Tuning a minibinder against a beetle glutathione transferase

The surface this binder covers is mostly helical, with greasy and aromatic side chains set among charged ones and a few loops alongside. It belongs to a glutathione transferase from Acanthoscelides obtectus. Every structure and binding outcome here comes from computer modelling, with nothing measured.

The target: MAPSYKVTYFDLNALGEPIRVLLSYGSLEFEDVRIKYKDWPDLKPKMPYGQLPILECDGKVAHQHIAICRYLAKKVKLTGKDDWEDLTIDATVETVNDLRIKVAQFYYEHDGTLRKKLQETLMNETIPYYIGKLEAQAKENGGYLALPKVNR

The 63-residue starting binder: MITFRELLREVIKGPETDEEERELQEKARRFVEENPEGSGEILAELFVLLFEEARVVREMREQ

Here is the predicted structure of the unmutated complex.
Amino acid sequence: MAPSYKVTYFDLNALGEPIRVLLSYGSLEFEDVRIKYKDWPDLKPKMPYGQLPILECDGKVAHQHIAICRYLAKKVKLTGKDDWEDLTIDATVETVNDLRIKVAQFYYEHDGTLRKKLQETLMNETIPYYIGKLEAQAKENGGYLALPKVNR
Amino acid sequence: MITFRELLREVIKGPETDEEERELQEKARRFVEENPEGSGEILAELFVLLFEEARVVREMREQ
Repeated sequence: MAPSYKVTYFDLNALGEPIRVLLSYGSLEFEDVRIKYKDWPDLKPKMPYGQLPILECDGKVAHQHIAICRYLAKKVKLTGKDDWEDLTIDATVETVNDLRIKVAQFYYEHDGTLRKKLQETLMNETIPYYIGKLEAQAKENGGYLALPKVNR
Repeated sequence: MITFRELLREVIKGPETDEEERELQEKARRFVEENPEGSGEILAELFVLLFEEARVVREMREQ
């Protein structure tokens, strides 16, 4: 029997969408389980580290969206041409995730004064820094950012 | 005619409704199209990241 996958995430794109896209690109059969946030408190303790997304296959459970995407990219042959290009792709993905975490810190901050300071830091320092570095990286690679892409 | 800084401020502030989100997404799409220099793909990915994080937090608040 061919492997069937199950992806569990919230009913939105975010960290689940790259996984869904990779599975679809590779024509891999999967169940797309989307949970509601109201149901999450009861489900969270049952997750490997209390986080989504997860990927299930043949009774095995994986977590960490980046690791899942790396696994699937290999399976559907969307990796780099050699080990060094694969490393560069991984580093770029981790760098973008670092930015996502900084953005999340702003959104989760409840103290109005600190939240406003975080917003100004994002606007004036963090985002310009990461965009500038990513643009320089893309230009060095001939206009190509080292990320898995479905429609390349 | 929105500037990058003005658009970024709106998106970081975060839409409070699905309608606001759709309106901001359209603004971001148009901005990327009007600024197709070598940064367009990166800007599109930035806006996707921002919208997704804002949406997660908005969904959590409604819990």

The binder meets the target through its first and third helices. Each step makes one or more swaps in the parent, the best binder so far, and is compared with it.

What happens on changing isoleucine 42 to lysine, in the third helix, where it rests on target Ile131, Leu134 and Glu135? Prediction: The variant ranks far lower, with no reliable bound pose. A charge probably suits this largely greasy patch poorly, even with a glutamate nearby.

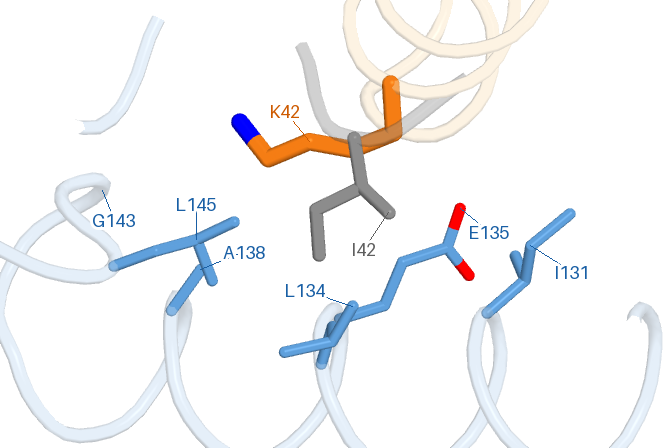
Isoleucine 42 to lysine near target Ile131, Leu134 and Glu135, with the old side chain gray, the new one orange and target residues blue. Each close-up shows one of several predicted models, with close polar atoms joined by dashes; the description keeps to bonds found in a majority of the models.

How about alanine 54 to serine, a third-helix position lying against target Tyr107? Prediction: Computed binding goes up, and this becomes the parent. Serine keeps the same contact and shows no new hydrogen bond, so the gain has no obvious explanation.

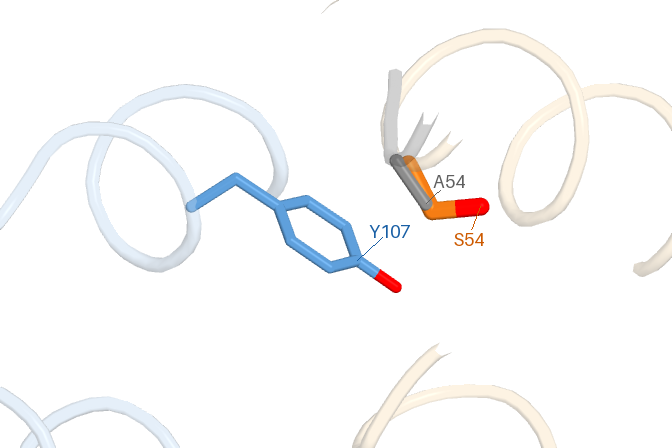
Alanine 54 to serine beside target Tyr107.

What does glycine 38 to isoleucine do, at a third-helix site with no steady target contact? Prediction: It ranks far lower, and the model cannot place the binder with confidence. That leaves no contacts to explain why.

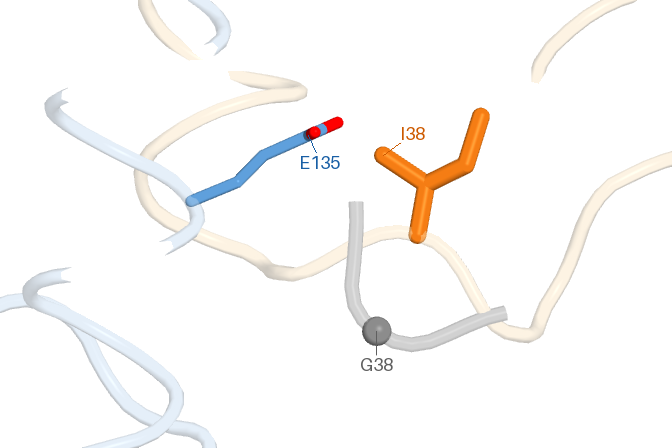
Glycine 38 to isoleucine near target Glu135, overlaid on the parent's pose.

What follows from valine 57 to phenylalanine, where the third helix touches target Tyr107 and Tyr108? Prediction: Computed binding drops sharply, with no dependable pose. The ring may be too bulky to fit against the tyrosines.

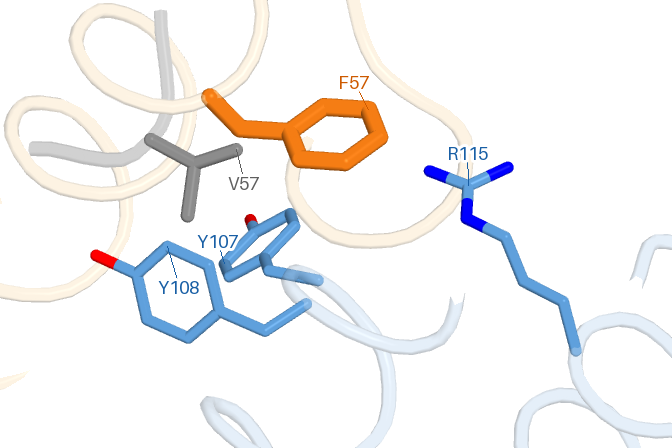
Valine 57 to phenylalanine near target Tyr107, Tyr108 and Arg115.

What about arginine 9 to lysine with valine 11 to alanine? In the first helix, the arginine leans on target Met123, and the valine's backbone hydrogen-bonds to target Tyr107. Prediction: The modelled interaction gets weaker. Both contacts survive, so they do not explain the loss, and neither swap can be singled out.

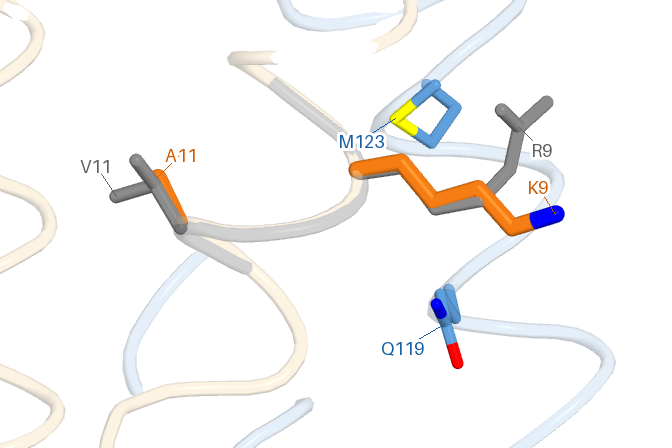
Arginine 9 to lysine and valine 11 to alanine near target Gln119 and Met123.

How does isoleucine 42 to lysine fare alongside serine 54 to phenylalanine? The isoleucine contacts target Ile131, Leu134, Glu135 and Leu145, and the serine meets target Tyr107. Prediction: The pair ranks far lower and yields no trustworthy pose. Lysine did that alone earlier, so little can be learned about the phenylalanine.

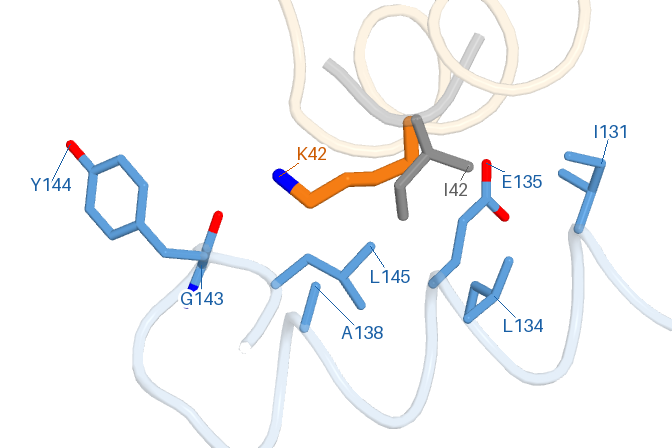
Isoleucine 42 to lysine near target Ile131, Leu134 and Glu135, overlaid on the parent's pose.

What comes of leucine 49 to isoleucine, midway along the third helix against target Leu99, Arg100 and Val103? Prediction: Predicted affinity is higher, and the swap is carried forward. Isoleucine keeps Arg100 and Val103 but leaves Leu99, while binder Glu53 gains target Ala104. Branching nearer the backbone may let the helix settle more snugly.

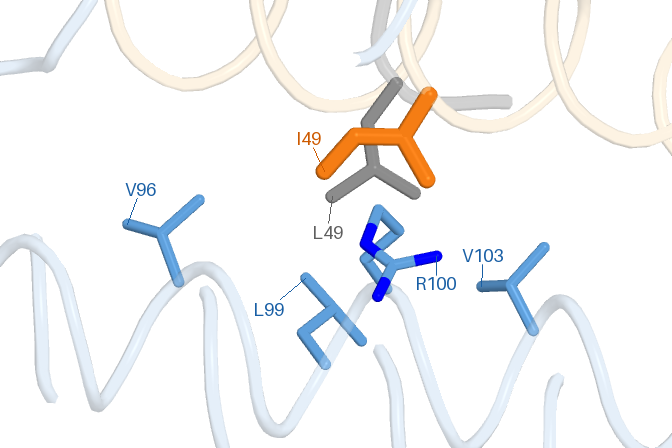
Leucine 49 to isoleucine among target Val96, Leu99, Arg100 and Val103.

And arginine 5 to serine with glutamate 52 to tyrosine? The first-helix arginine touches target Met123 and hydrogen-bonds to Asn124, while the third-helix glutamate sits on target Ala14. Prediction: Computed binding goes down steeply. Serine loses the hydrogen bond and only grazes Met123, while tyrosine stays on Ala14. The shorter reach of serine is a plausible cause, though the swaps are not separated.

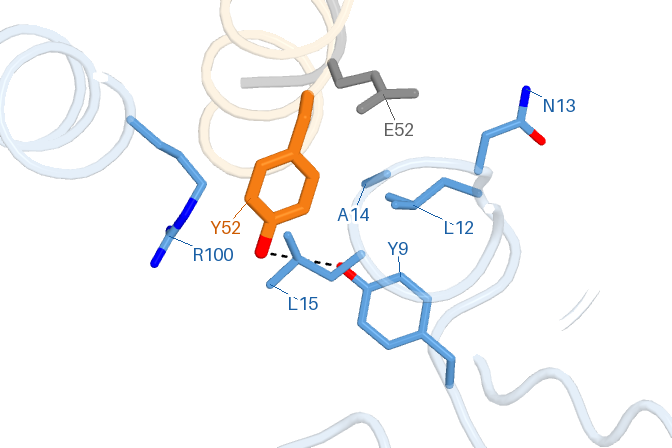
Glutamate 52 to tyrosine near target Leu12, Asn13 and Ala14.

What is the effect of isoleucine 12 to phenylalanine? This first-helix residue nestles against target Phe106, Gln119 and Met123, with a backbone hydrogen bond to Tyr107. Prediction: The ranking is about level, and the parent stays. The ring adds target Leu122 and binder Phe4 gains target Ile127, but the hydrogen bond goes, perhaps cancelling the benefit.

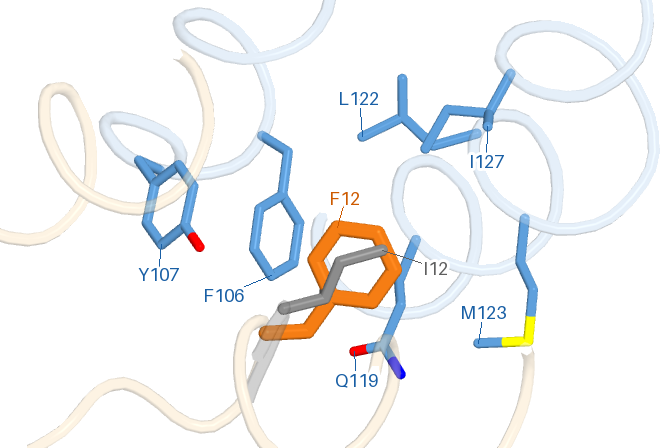
Isoleucine 12 to phenylalanine near target Phe106, Gln119, Leu122 and Met123.

How does glycine 38 to isoleucine, at a site lacking steady contacts, do in the parent carrying Ile49? Prediction: It again ranks far lower, without a credible pose or a visible reason.

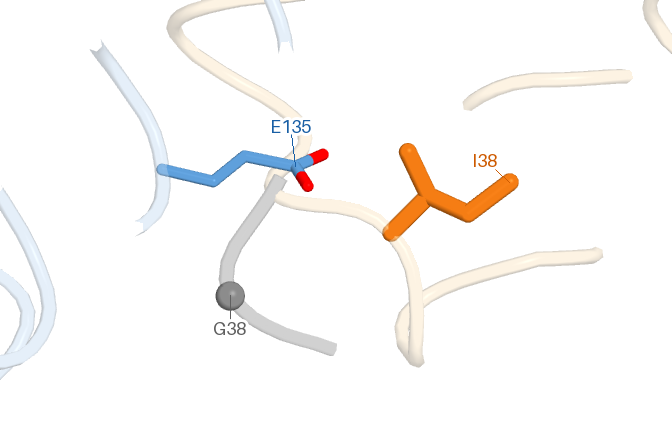
Glycine 38 to isoleucine beside target Glu135, overlaid on the parent's pose.

What about phenylalanine 4 to tryptophan, where the first helix just brushes target Ile127? Prediction: The modelled interaction gets much weaker. Tryptophan meets target Ile127 and Pro128, and binder Ile12 gains target Leu122. However, binder Arg5 leaves target Met123, and binder Val11 loses its hydrogen bond to target Tyr107. The larger ring may nudge the helix out of position.

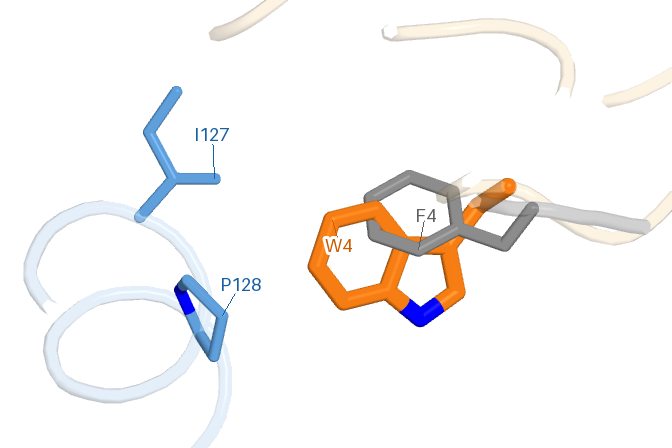
Phenylalanine 4 to tryptophan beside target Ile127 and Pro128.

What results from valine 48 to arginine with methionine 60 to glutamate, both in the third helix? The valine has no lasting target contact, and the methionine lies against target Tyr37 and Tyr108. Prediction: The pair is predicted to improve binding and joins the parent. Glutamate keeps both tyrosines and hydrogen-bonds to Tyr108, though binder Val56 loses touch with that residue. The new bond may help, but Arg48, still without a steady contact, could also contribute.

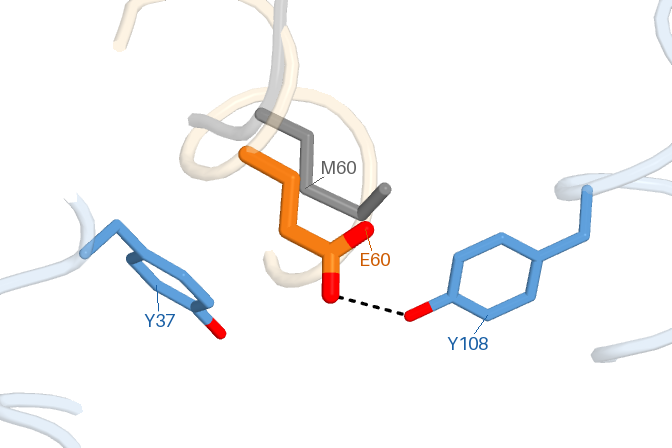
Methionine 60 to glutamate beside target Tyr37 and Tyr108.

In this new parent, what does isoleucine 12 to phenylalanine do to the residue touching target Phe106, Tyr107, Gln119 and Met123? Prediction: Computed binding holds roughly steady, and the swap is not kept. The earlier trade of a backbone hydrogen bond for extra packing recurs.

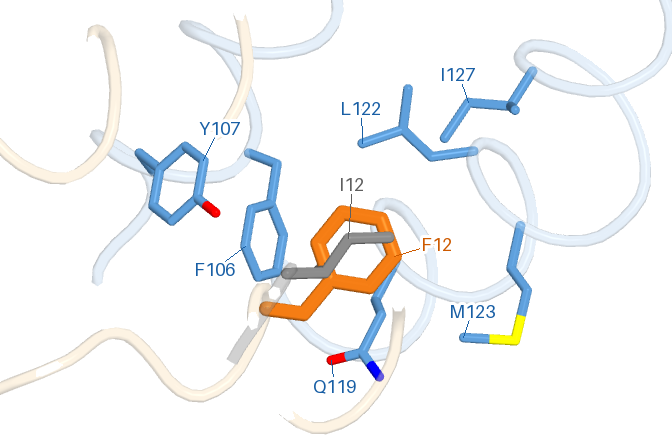
Isoleucine 12 to phenylalanine among target Phe106, Tyr107, Leu122 and Met123.

How about leucine 50 to methionine with valine 57 to alanine? The third-helix leucine contacts target Val103, and the valine target Tyr107 and Tyr108. Prediction: Predicted affinity is lower. Methionine adds target Ile127 and alanine still meets both tyrosines, but binder Glu45 comes off target Val96. Alanine may fill its space too thinly, though it is not tested alone.

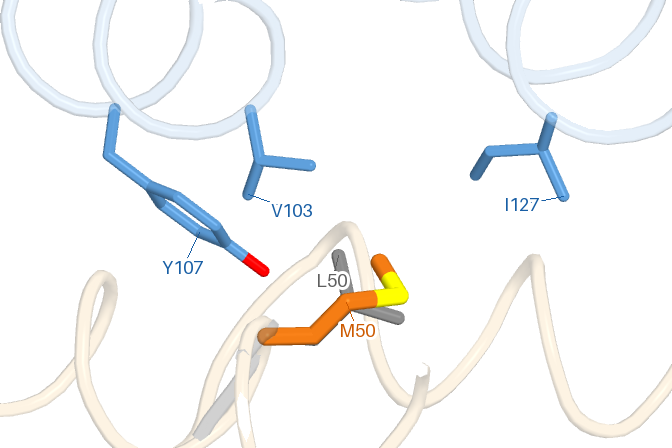
Leucine 50 to methionine near target Val103, Tyr107 and Ile127.

What if isoleucine 12 to phenylalanine accompanies leucine 50 to methionine? The isoleucine meets target Phe106, Tyr107, Gln119 and Met123, and the leucine target Val103. Prediction: The ranking hardly moves, so the parent stands. The ring adds target Leu122 and Ile127 but loses the backbone hydrogen bond, while methionine only skims target Val103 and Tyr107. Binder Glu45 again leaves target Val96, which hints that alanine mattered more in the previous step.

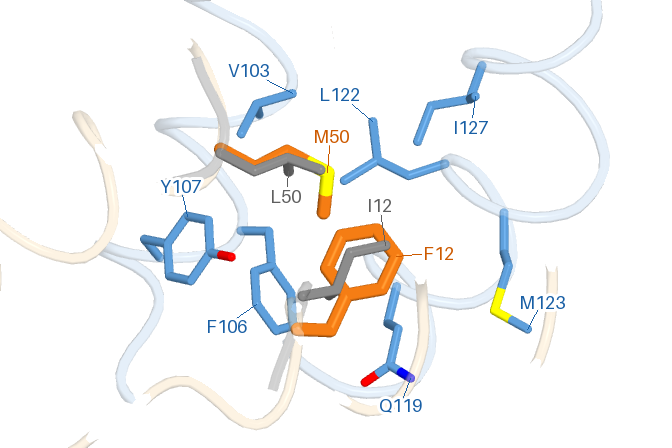
Isoleucine 12 to phenylalanine and leucine 50 to methionine near target Val103, Phe106 and Ile127.

What happens with glutamate 41 to aspartate and valine 56 to glutamate? Along the third helix, the original glutamate grazes target Lys149 and the valine rests on target Leu12. Prediction: These swaps are predicted to impair binding. Aspartate still grazes Lys149, while Glu56 trades Leu12 for a hydrogen bond to target Tyr9. Replacing a greasy contact with a charge may be the cost, but either swap could be responsible.

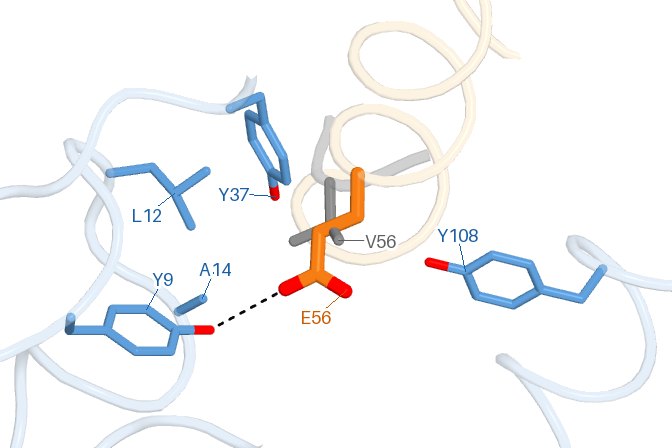
Valine 56 to glutamate near target Tyr9, Leu12 and Tyr37.

With Arg48 and Glu60 in the binder, how does glycine 38 to isoleucine fare, still starting from no steady contact? Prediction: It ranks about even and is not adopted. Isoleucine now lies on target Ile131 and Glu135, binder Glu41 and Ile42 gain target Leu145, and binder Ile49 gains target Leu99. Its effect seems to depend on the rest of the binder, so the earlier losses cannot simply reflect a lack of room.

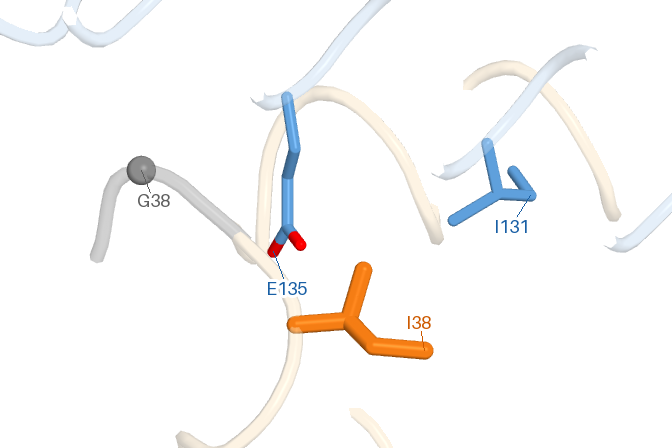
Glycine 38 to isoleucine near target Ile131 and Glu135, with the parent overlaid on the new pose.

What comes of glutamate 59 to leucine, late in the third helix against target Leu12 and Tyr37? Prediction: The modelled interaction is essentially unchanged, and the parent remains. Leucine keeps only Tyr37, suggesting that the charge here is dispensable.

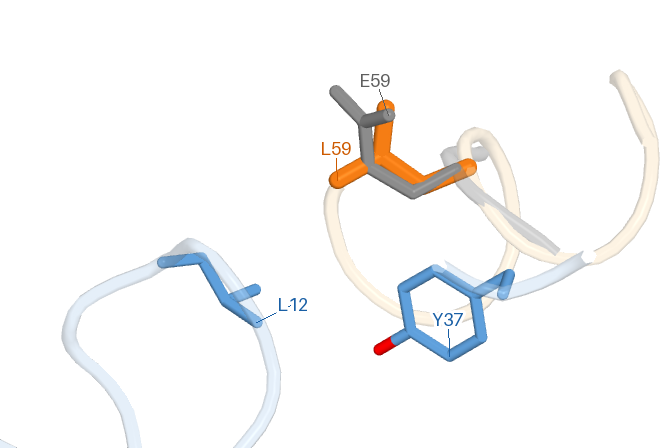
Glutamate 59 to leucine beside target Leu12 and Tyr37.

And leucine 8 to histidine, where the first helix presses on target Met123 and Ile127? Prediction: Computed binding goes down by a wide margin. Histidine keeps Met123 but loses Ile127, probably because its flat, polar ring matches this greasy surface poorly.

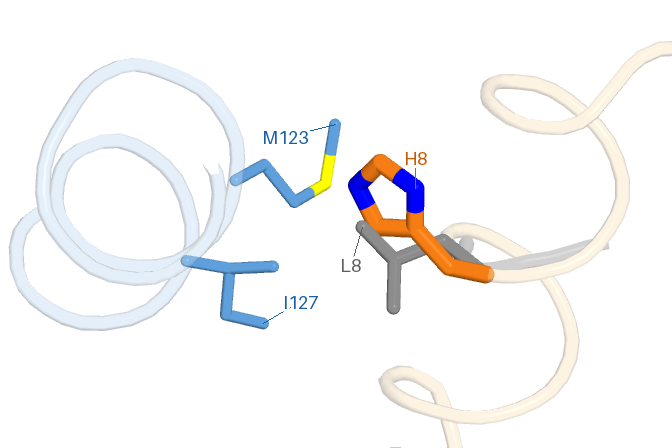
Leucine 8 to histidine beside target Met123 and Ile127.

The best design overall carries alanine 54 to serine, leucine 49 to isoleucine, valine 48 to arginine and methionine 60 to glutamate. It ranks far higher than the start in predicted binding, with a confidently modelled interface.

Its sequence: MITFRELLREVIKGPETDEEERELQEKARRFVEENPEGSGEILAELFRILFEESRVVREEREQ

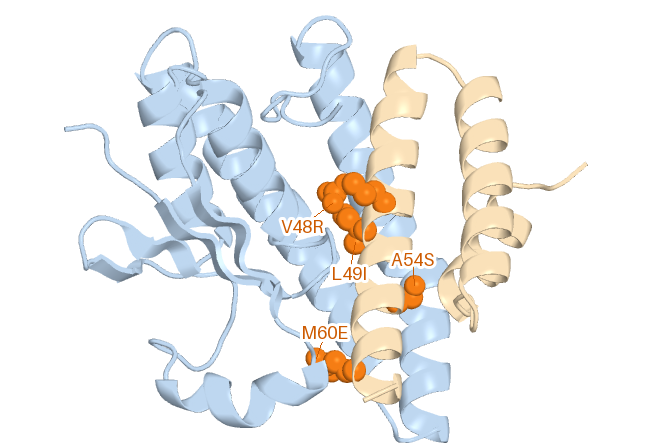
The final complex, with the target pale blue, the binder pale orange and side chains that differ from the start as orange spheres.

For this target, the predictions favor greasy side chains of moderate size at the core. Binder Leu8 covers target Met123 and Ile127, binder Ile42 and Leu46 share target Ile131, and binder Ile49 and Leu50 meet target Val103. Binder position 12 accepts isoleucine or phenylalanine against target Phe106. Near target Tyr107, the favored binder residues are compact: serine at 54 and valine at 57.

Polar contacts complete the modelled interface. Binder Arg5 hydrogen-bonds to target Asn124, binder Glu53 forms a salt bridge with target Arg100, and binder Glu60, introduced together with Arg48, hydrogen-bonds to target Tyr108.

In the binder, the predictions argue against lysine at 42, histidine at 8, tryptophan at 4 and phenylalanine at 57. More tentatively, they discourage shortening Arg5 or putting a charge at 56. Isoleucine at 38 is neutral at best, a reminder that extra contacts alone need not raise predicted affinity.